Researcher: The target is a metal-dependent transcriptional regulator from Thermoplasmata, possibly just one domain of it: MTTGRIEDYLEALNFIIKKKGYAKVKDIAAYFDISPSSVTEMFQKLEKQGFVNYEKYGGATLTKKGEKIAVNTRKKHDTIYQFLRIFDVPNEVANEDACRIEHVVHKKTMLRLTQFVSFINKYDKKPRWLEHFQQYYTTGSLPECERIEKNK

The starting minibinder is: SEERRRRVRRLVRLRARFFMRGAARGLVSGEDARRFADWLRRQLAANRAVLTERDRDNIRTLIELFAAQ

How does it sit?

Modeller: Every structure and binding outcome here is computed, not measured. The binder's first helix lays Ala16 and Met20 against the target's Tyr31, with Met20 also on its Phe15. Binder Arg17, Arg21 and Arg25 reach acidic target residues. From the third helix, Leu62, Leu65 and Phe66 rest on the target's Ala30, Ile16 and Phe15, respectively.

Researcher: Is the R17N design a weaker or stronger partner for the target?

Modeller: Stronger, the prediction suggests. In helix 1, Arg17 pairs with the target's Asp8 and lies against its Tyr31 and Cys99. Asn17 instead hydrogen-bonds to target Tyr31 and Asn95, so a short amide seems to fit better. This becomes the parent, the best design so far.

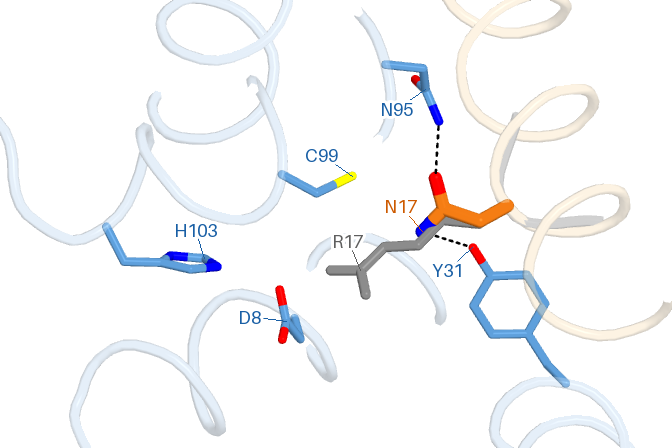
R17N near target Asp8, Tyr31 and Asn95, with the old side chain gray, the new one orange and target residues blue. Each close-up shows one of several predicted models, with close polar atoms joined by dashes; a bond that most other predictions lack is treated as absent in the text.

Researcher: Is binding diminished with F18M and R25K?

Modeller: Yes, predicted binding is greatly diminished. Met18 keeps the ring's contacts with target Asn91, Glu92 and Asn95, but Lys25 loses arginine's hold on target His77, Asp78 and Tyr81. Charge alone may not suffice there, though either change could be responsible.

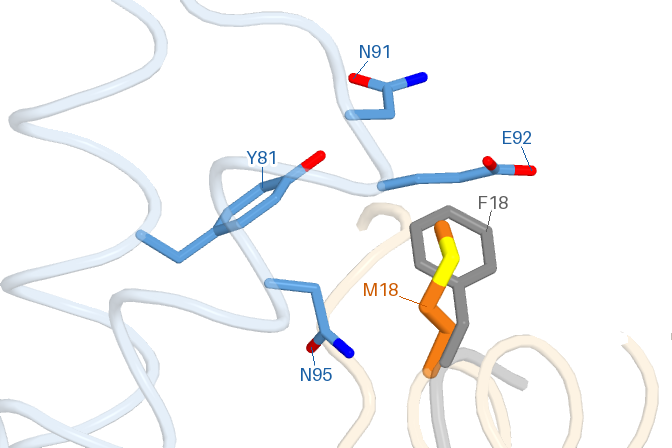
F18M beside target Asn91, Glu92 and Asn95.

Researcher: Do A16S and F66M together help or hurt?

Modeller: They hurt badly in the prediction, which finds no reliable pose. The parent's Ala16 and Phe66 touch the target's Tyr31 and Phe15. Disturbing both nonpolar contacts may be too much.

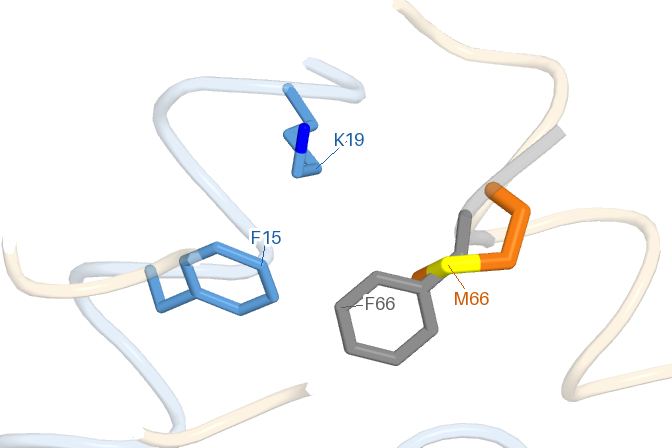
F66M with target Phe15 and Lys19.

Researcher: How would R21H change engagement with the target?

Modeller: It strengthens modelled engagement. Arg21 forms salt bridges with target Glu11 and Glu102. His21 gives those up, but hydrogen-bonds to Glu11 and stays against target His77, while binder Met20 gains contact with Glu11. A compact polar ring apparently suits this site, and it carries forward.

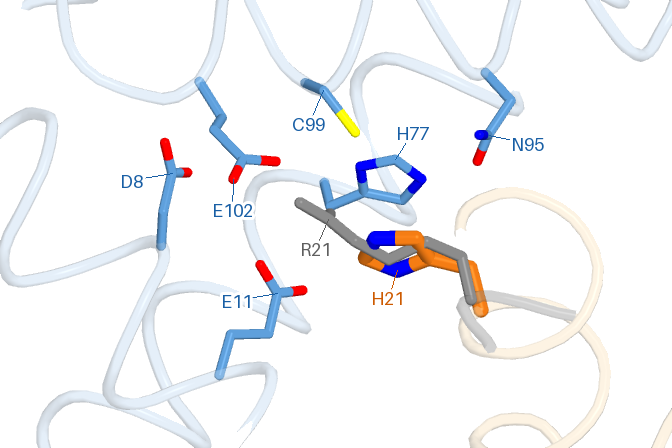
R21H among target Glu11, His77 and Glu102.

Researcher: What is your best estimate for R10K with N58V?

Modeller: They weaken binding sharply, by this estimate. Lys10 lacks arginine's salt bridge to target Glu96. In helix 3, Val58 still touches target Ala30 but cannot make asparagine's hydrogen bond to target Asp33. Either loss could matter.

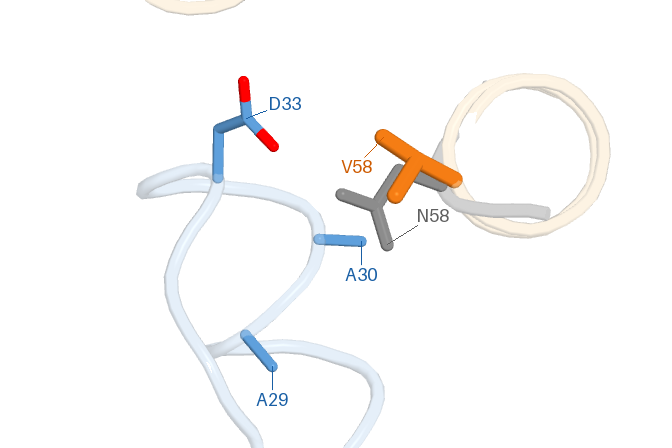
N58V near target Ala30 and Asp33.

Researcher: Does F66Y make a weaker or stronger partner?

Modeller: A far weaker one, computationally. Phe66 rests on the target's Phe15, whereas Tyr66 finds no lasting contact. The binder shifts, and its Arg25 loses the salt bridge to target Asp78. The added hydroxyl is probably unwelcome at this nonpolar contact.

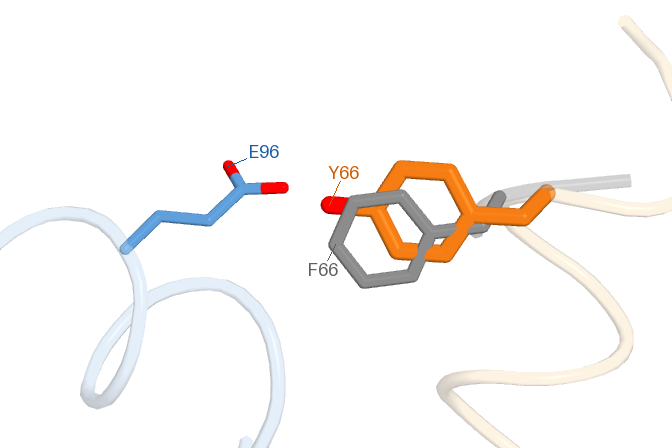
F66Y with target Glu96, the old binder laid onto the new pose.

Researcher: Does R15L diminish binding?

Modeller: Yes, heavily, as modelled. The binder's Arg15 forms a salt bridge with target Glu92, and uncharged leucine offers no replacement. That pairing looks important.

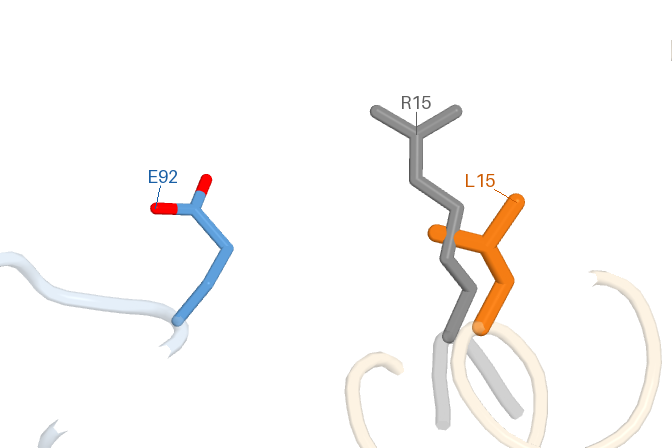
R15L beside target Glu92.

Researcher: Does R54M help or hurt?

Modeller: It is predicted to hurt considerably. In helix 3, Arg54 hydrogen-bonds to the backbone of target Ile34 and touches the neighbouring Ser35. Methionine cannot donate that bond. The pose shifts, putting Met54 against target Ile120, Tyr123 and Lys126, so arginine may help hold the binder in register.

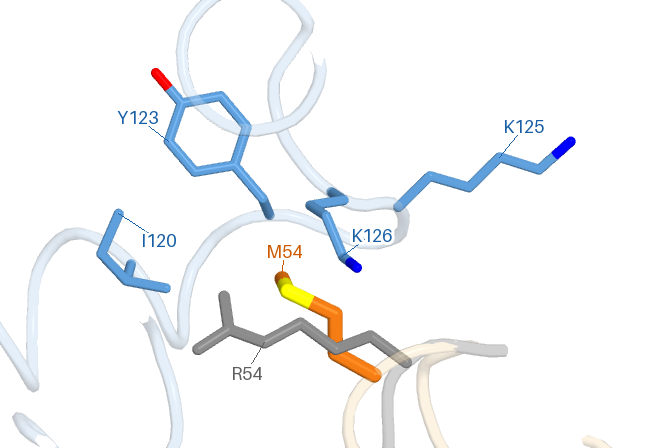
R54M near target Ile120, Tyr123 and Lys126, the old binder laid onto the new pose.

Researcher: How would R15G with H21Y affect engagement?

Modeller: Expected engagement weakens greatly. Tyr21 keeps the hydrogen bond to target Glu11 and touches more of its surroundings, but Gly15 loses the bridge to target Glu92. Given R15L, that loss could be enough, and glycine also tends to destabilize helices.

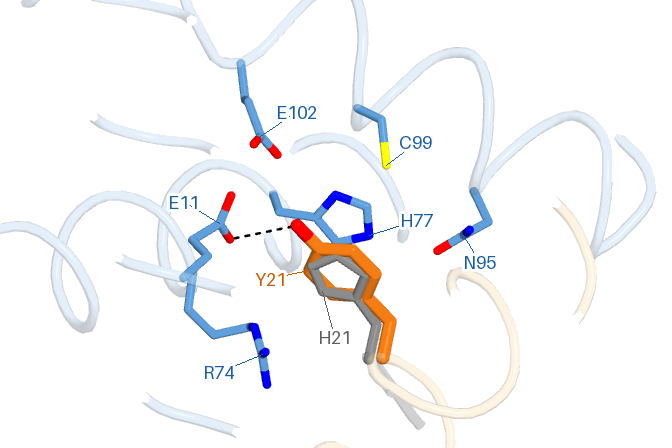
H21Y among target Glu11, Arg74 and His77.

Researcher: Would you estimate that H21I with A23L strengthens, weakens or preserves binding?

Modeller: Weakens it severely, by this estimate, with no dependable placement. Isoleucine cannot reproduce His21's hydrogen bond to target Glu11, and leucine adds bulk where Ala23 meets target Phe15. Both explanations are tentative.

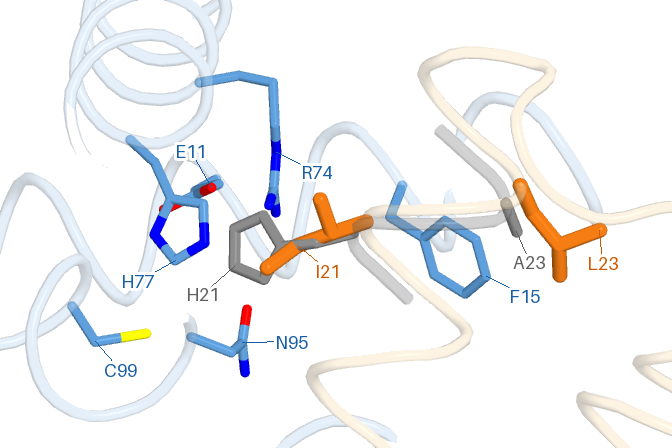
H21I and A23L with target Glu11, Phe15 and His77.

Researcher: Is the design with H21Q and A23I weaker or stronger?

Modeller: Much weaker, the model suggests. Gln21 hydrogen-bonds to target Glu11 and Arg74, and Ile23 still meets target Phe15, so local contacts don't explain it. Farther away, binder Thr61 and Leu65 lose contact with target Lys26 and Lys20.

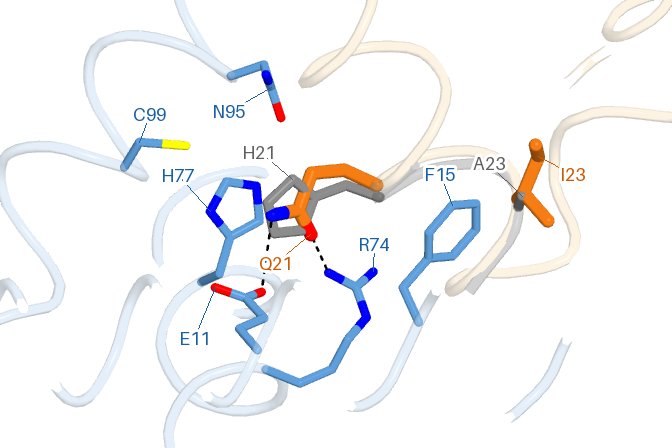
H21Q and A23I with target Glu11, Phe15 and Arg74.

Researcher: Is binding diminished by R25H with F66Q?

Modeller: Yes, drastically in the prediction, and the pose is uncertain. The changes remove both the arginine paired with target Asp78 and the ring on target Phe15, so I can't divide the blame.

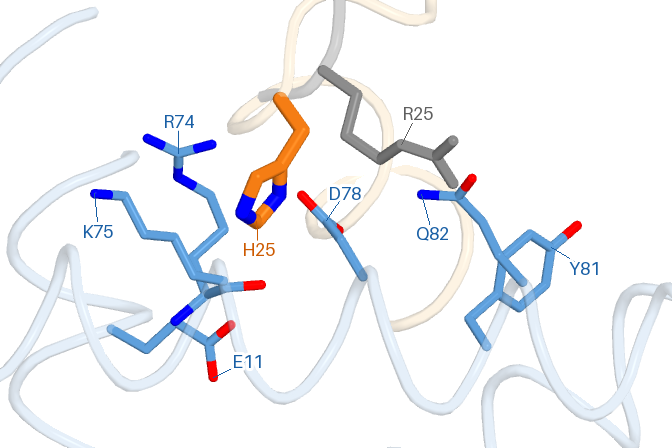
R25H near target Asp78 and Tyr81, the variant laid onto the earlier design's pose.

Researcher: Do L27R and L65I help or hurt?

Modeller: They help, as computed, and both enter the parent. Loop position 27 has no consistent target contact before or after. Ile65 keeps leucine's contact with target Ile16 and trades target Lys20 for Asp27. Its branched shape may fit better, but neither change is isolated.

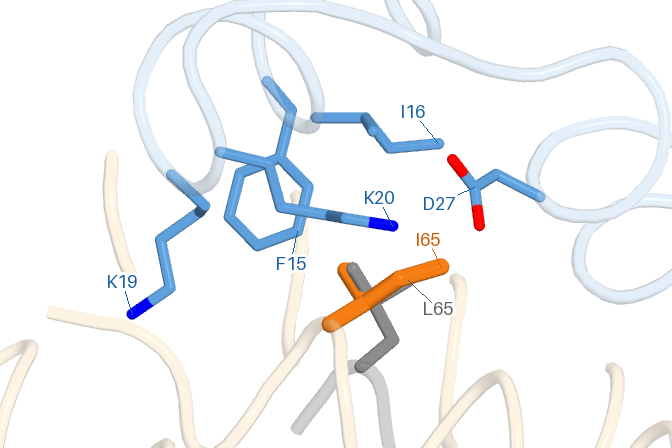
L65I among target Ile16, Lys20 and Asp27.

Researcher: What would M20S with L62H do to engagement?

Modeller: Weaken it markedly, the prediction says. Ser20 retains contact with target Phe15 and Tyr31 and adds a hydrogen bond to the latter. But His62 lacks leucine's contact with that tyrosine, and binder Ala16 loses it too. This aromatic patch probably prefers nonpolar cover.

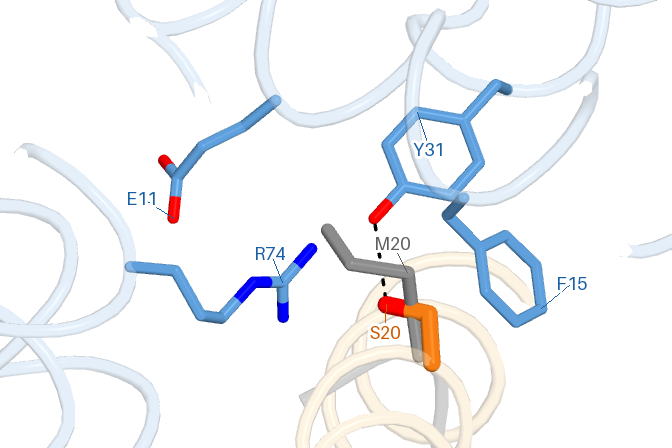
M20S beside target Phe15 and Tyr31.

Researcher: And your estimate for A24L?

Modeller: It roughly preserves binding, by this estimate. Ala24 touches target Arg74, and leucine also reaches target Phe15. The extra contact brings no clear benefit, so the parent stays.

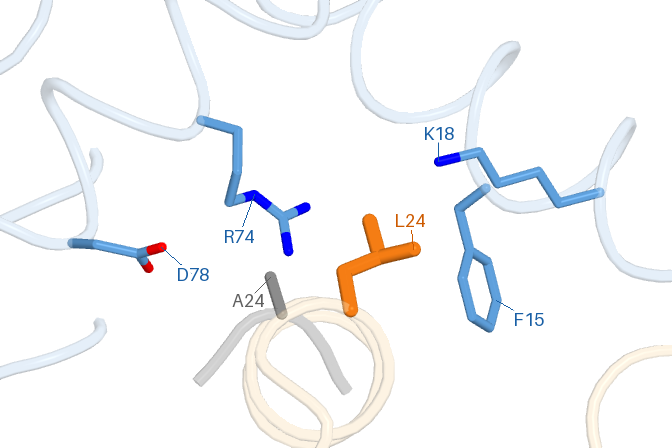
A24L near target Phe15 and Arg74.

Researcher: Does A24L with A33Q give a weaker or stronger partner?

Modeller: A stronger one, as predicted. Leu24 sits as it did alone. In helix 2, Ala33 only grazes target Lys19, while the longer, polar Gln33 hydrogen-bonds to it. Since A24L alone is about neutral, glutamine probably supplies the gain, at least alongside Leu24. Both carry forward.

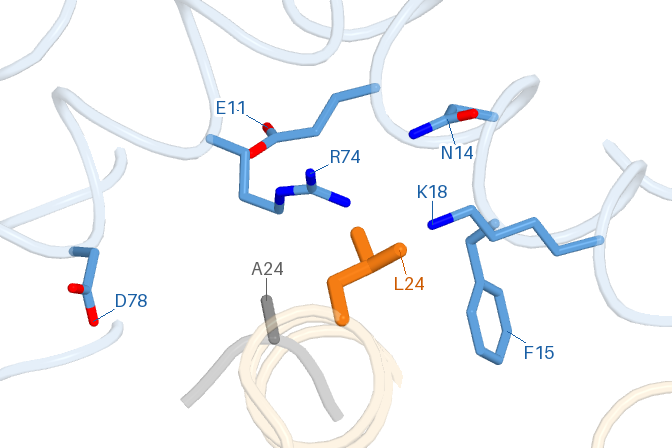
A24L with target Phe15, Lys18 and Arg74.

Researcher: Do A16F and M20F diminish binding?

Modeller: Yes, modelled binding falls steeply. Both rings touch target Tyr31, but Phe20 lacks methionine's contacts with target Glu11 and Ala12. Binder Asn17 loses its bond to Tyr31, and Arg10 its bridge to target Glu96. The added bulk may unseat the helix.

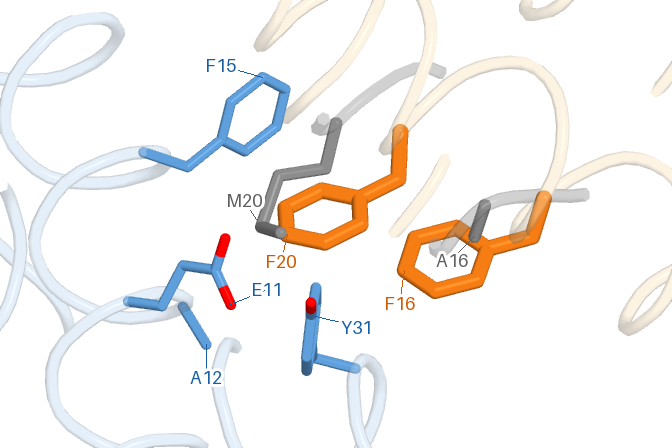
A16F and M20F with target Glu11, Ala12, Phe15 and Tyr31.

Researcher: Does F18L with F66L help or hurt?

Modeller: It hurts a great deal, computationally. Leu18 loses the ring's contacts with target Asn91, Glu92 and Asn95. Leu66 leaves target Phe15 and merely brushes target Lys19. Leucine may lack the reach and flat face these sites favor.

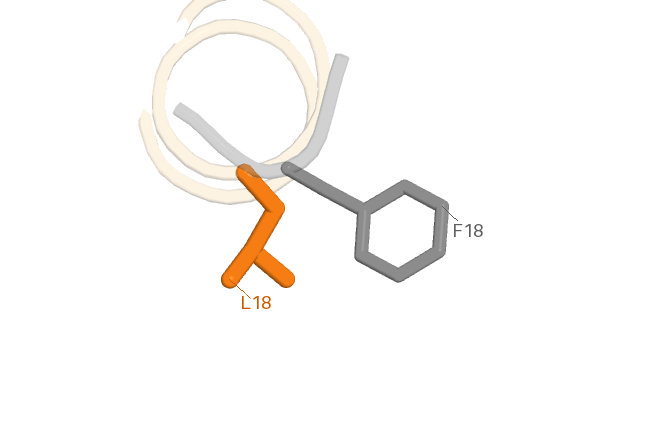
F18L, the old binder laid onto the new pose, with no target residue close enough to draw.

Researcher: How would H21F alter engagement?

Modeller: It weakens predicted engagement. Phe21 still lies against target Glu11, His77 and Cys99 and adds Asn95, but cannot hydrogen-bond to Glu11. The ring's polarity seems to matter.

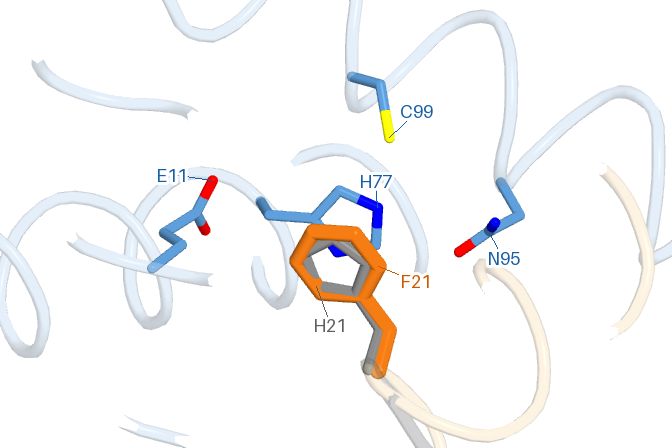
H21F among target Glu11, His77 and Cys99.

Researcher: Which design is best overall?

Modeller: The one carrying R17N, R21H, A24L, L27R, A33Q and L65I. It is predicted to bind far better than the start, with a confident interface in which Arg27 now pairs with target Asp78 and rests on target Tyr81. Its sequence is: SEERRRRVRRLVRLRANFFMHGALRGRVSGEDQRRFADWLRRQLAANRAVLTERDRDNIRTLIEIFAAQ

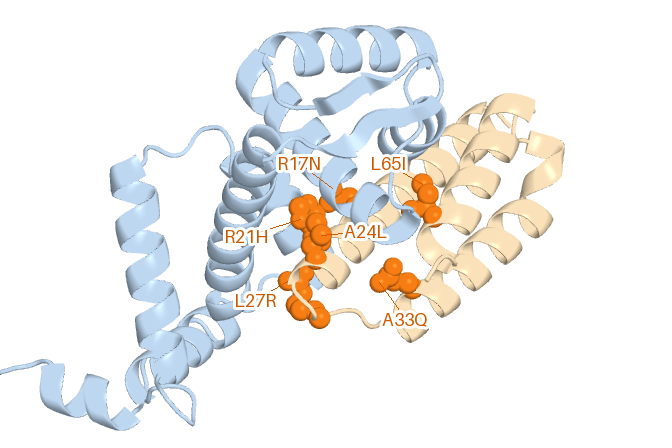
The final complex, target pale blue and binder pale orange, with side chains that differ from the start as orange spheres.

Researcher: What does this target want from a binder?

Modeller: The predictions favor nonpolar cover around its Phe15, Ile16 and Tyr31, from binder Met20, Leu62, Ile65 and especially Phe66, with small alanines at 16 and 23 and a ring at 18. They favor compact hydrogen-bonding groups at 17 and 21, and Gln33 reaching target Lys19. Binder Arg15 pairs with target Glu92 and Arg54 holds the target's Ile34 backbone, while Arg10 and Arg25 meet target Glu96 and Asp78.

They disfavor hydrophobic replacements at 15, 21 or 54 and a hydroxyl on the ring at 66. Less certainly, since those changes come in pairs, they also disfavor added bulk at 16, 20 or 23, polar residues at 20 or 62, and lysine in place of the contacting arginines.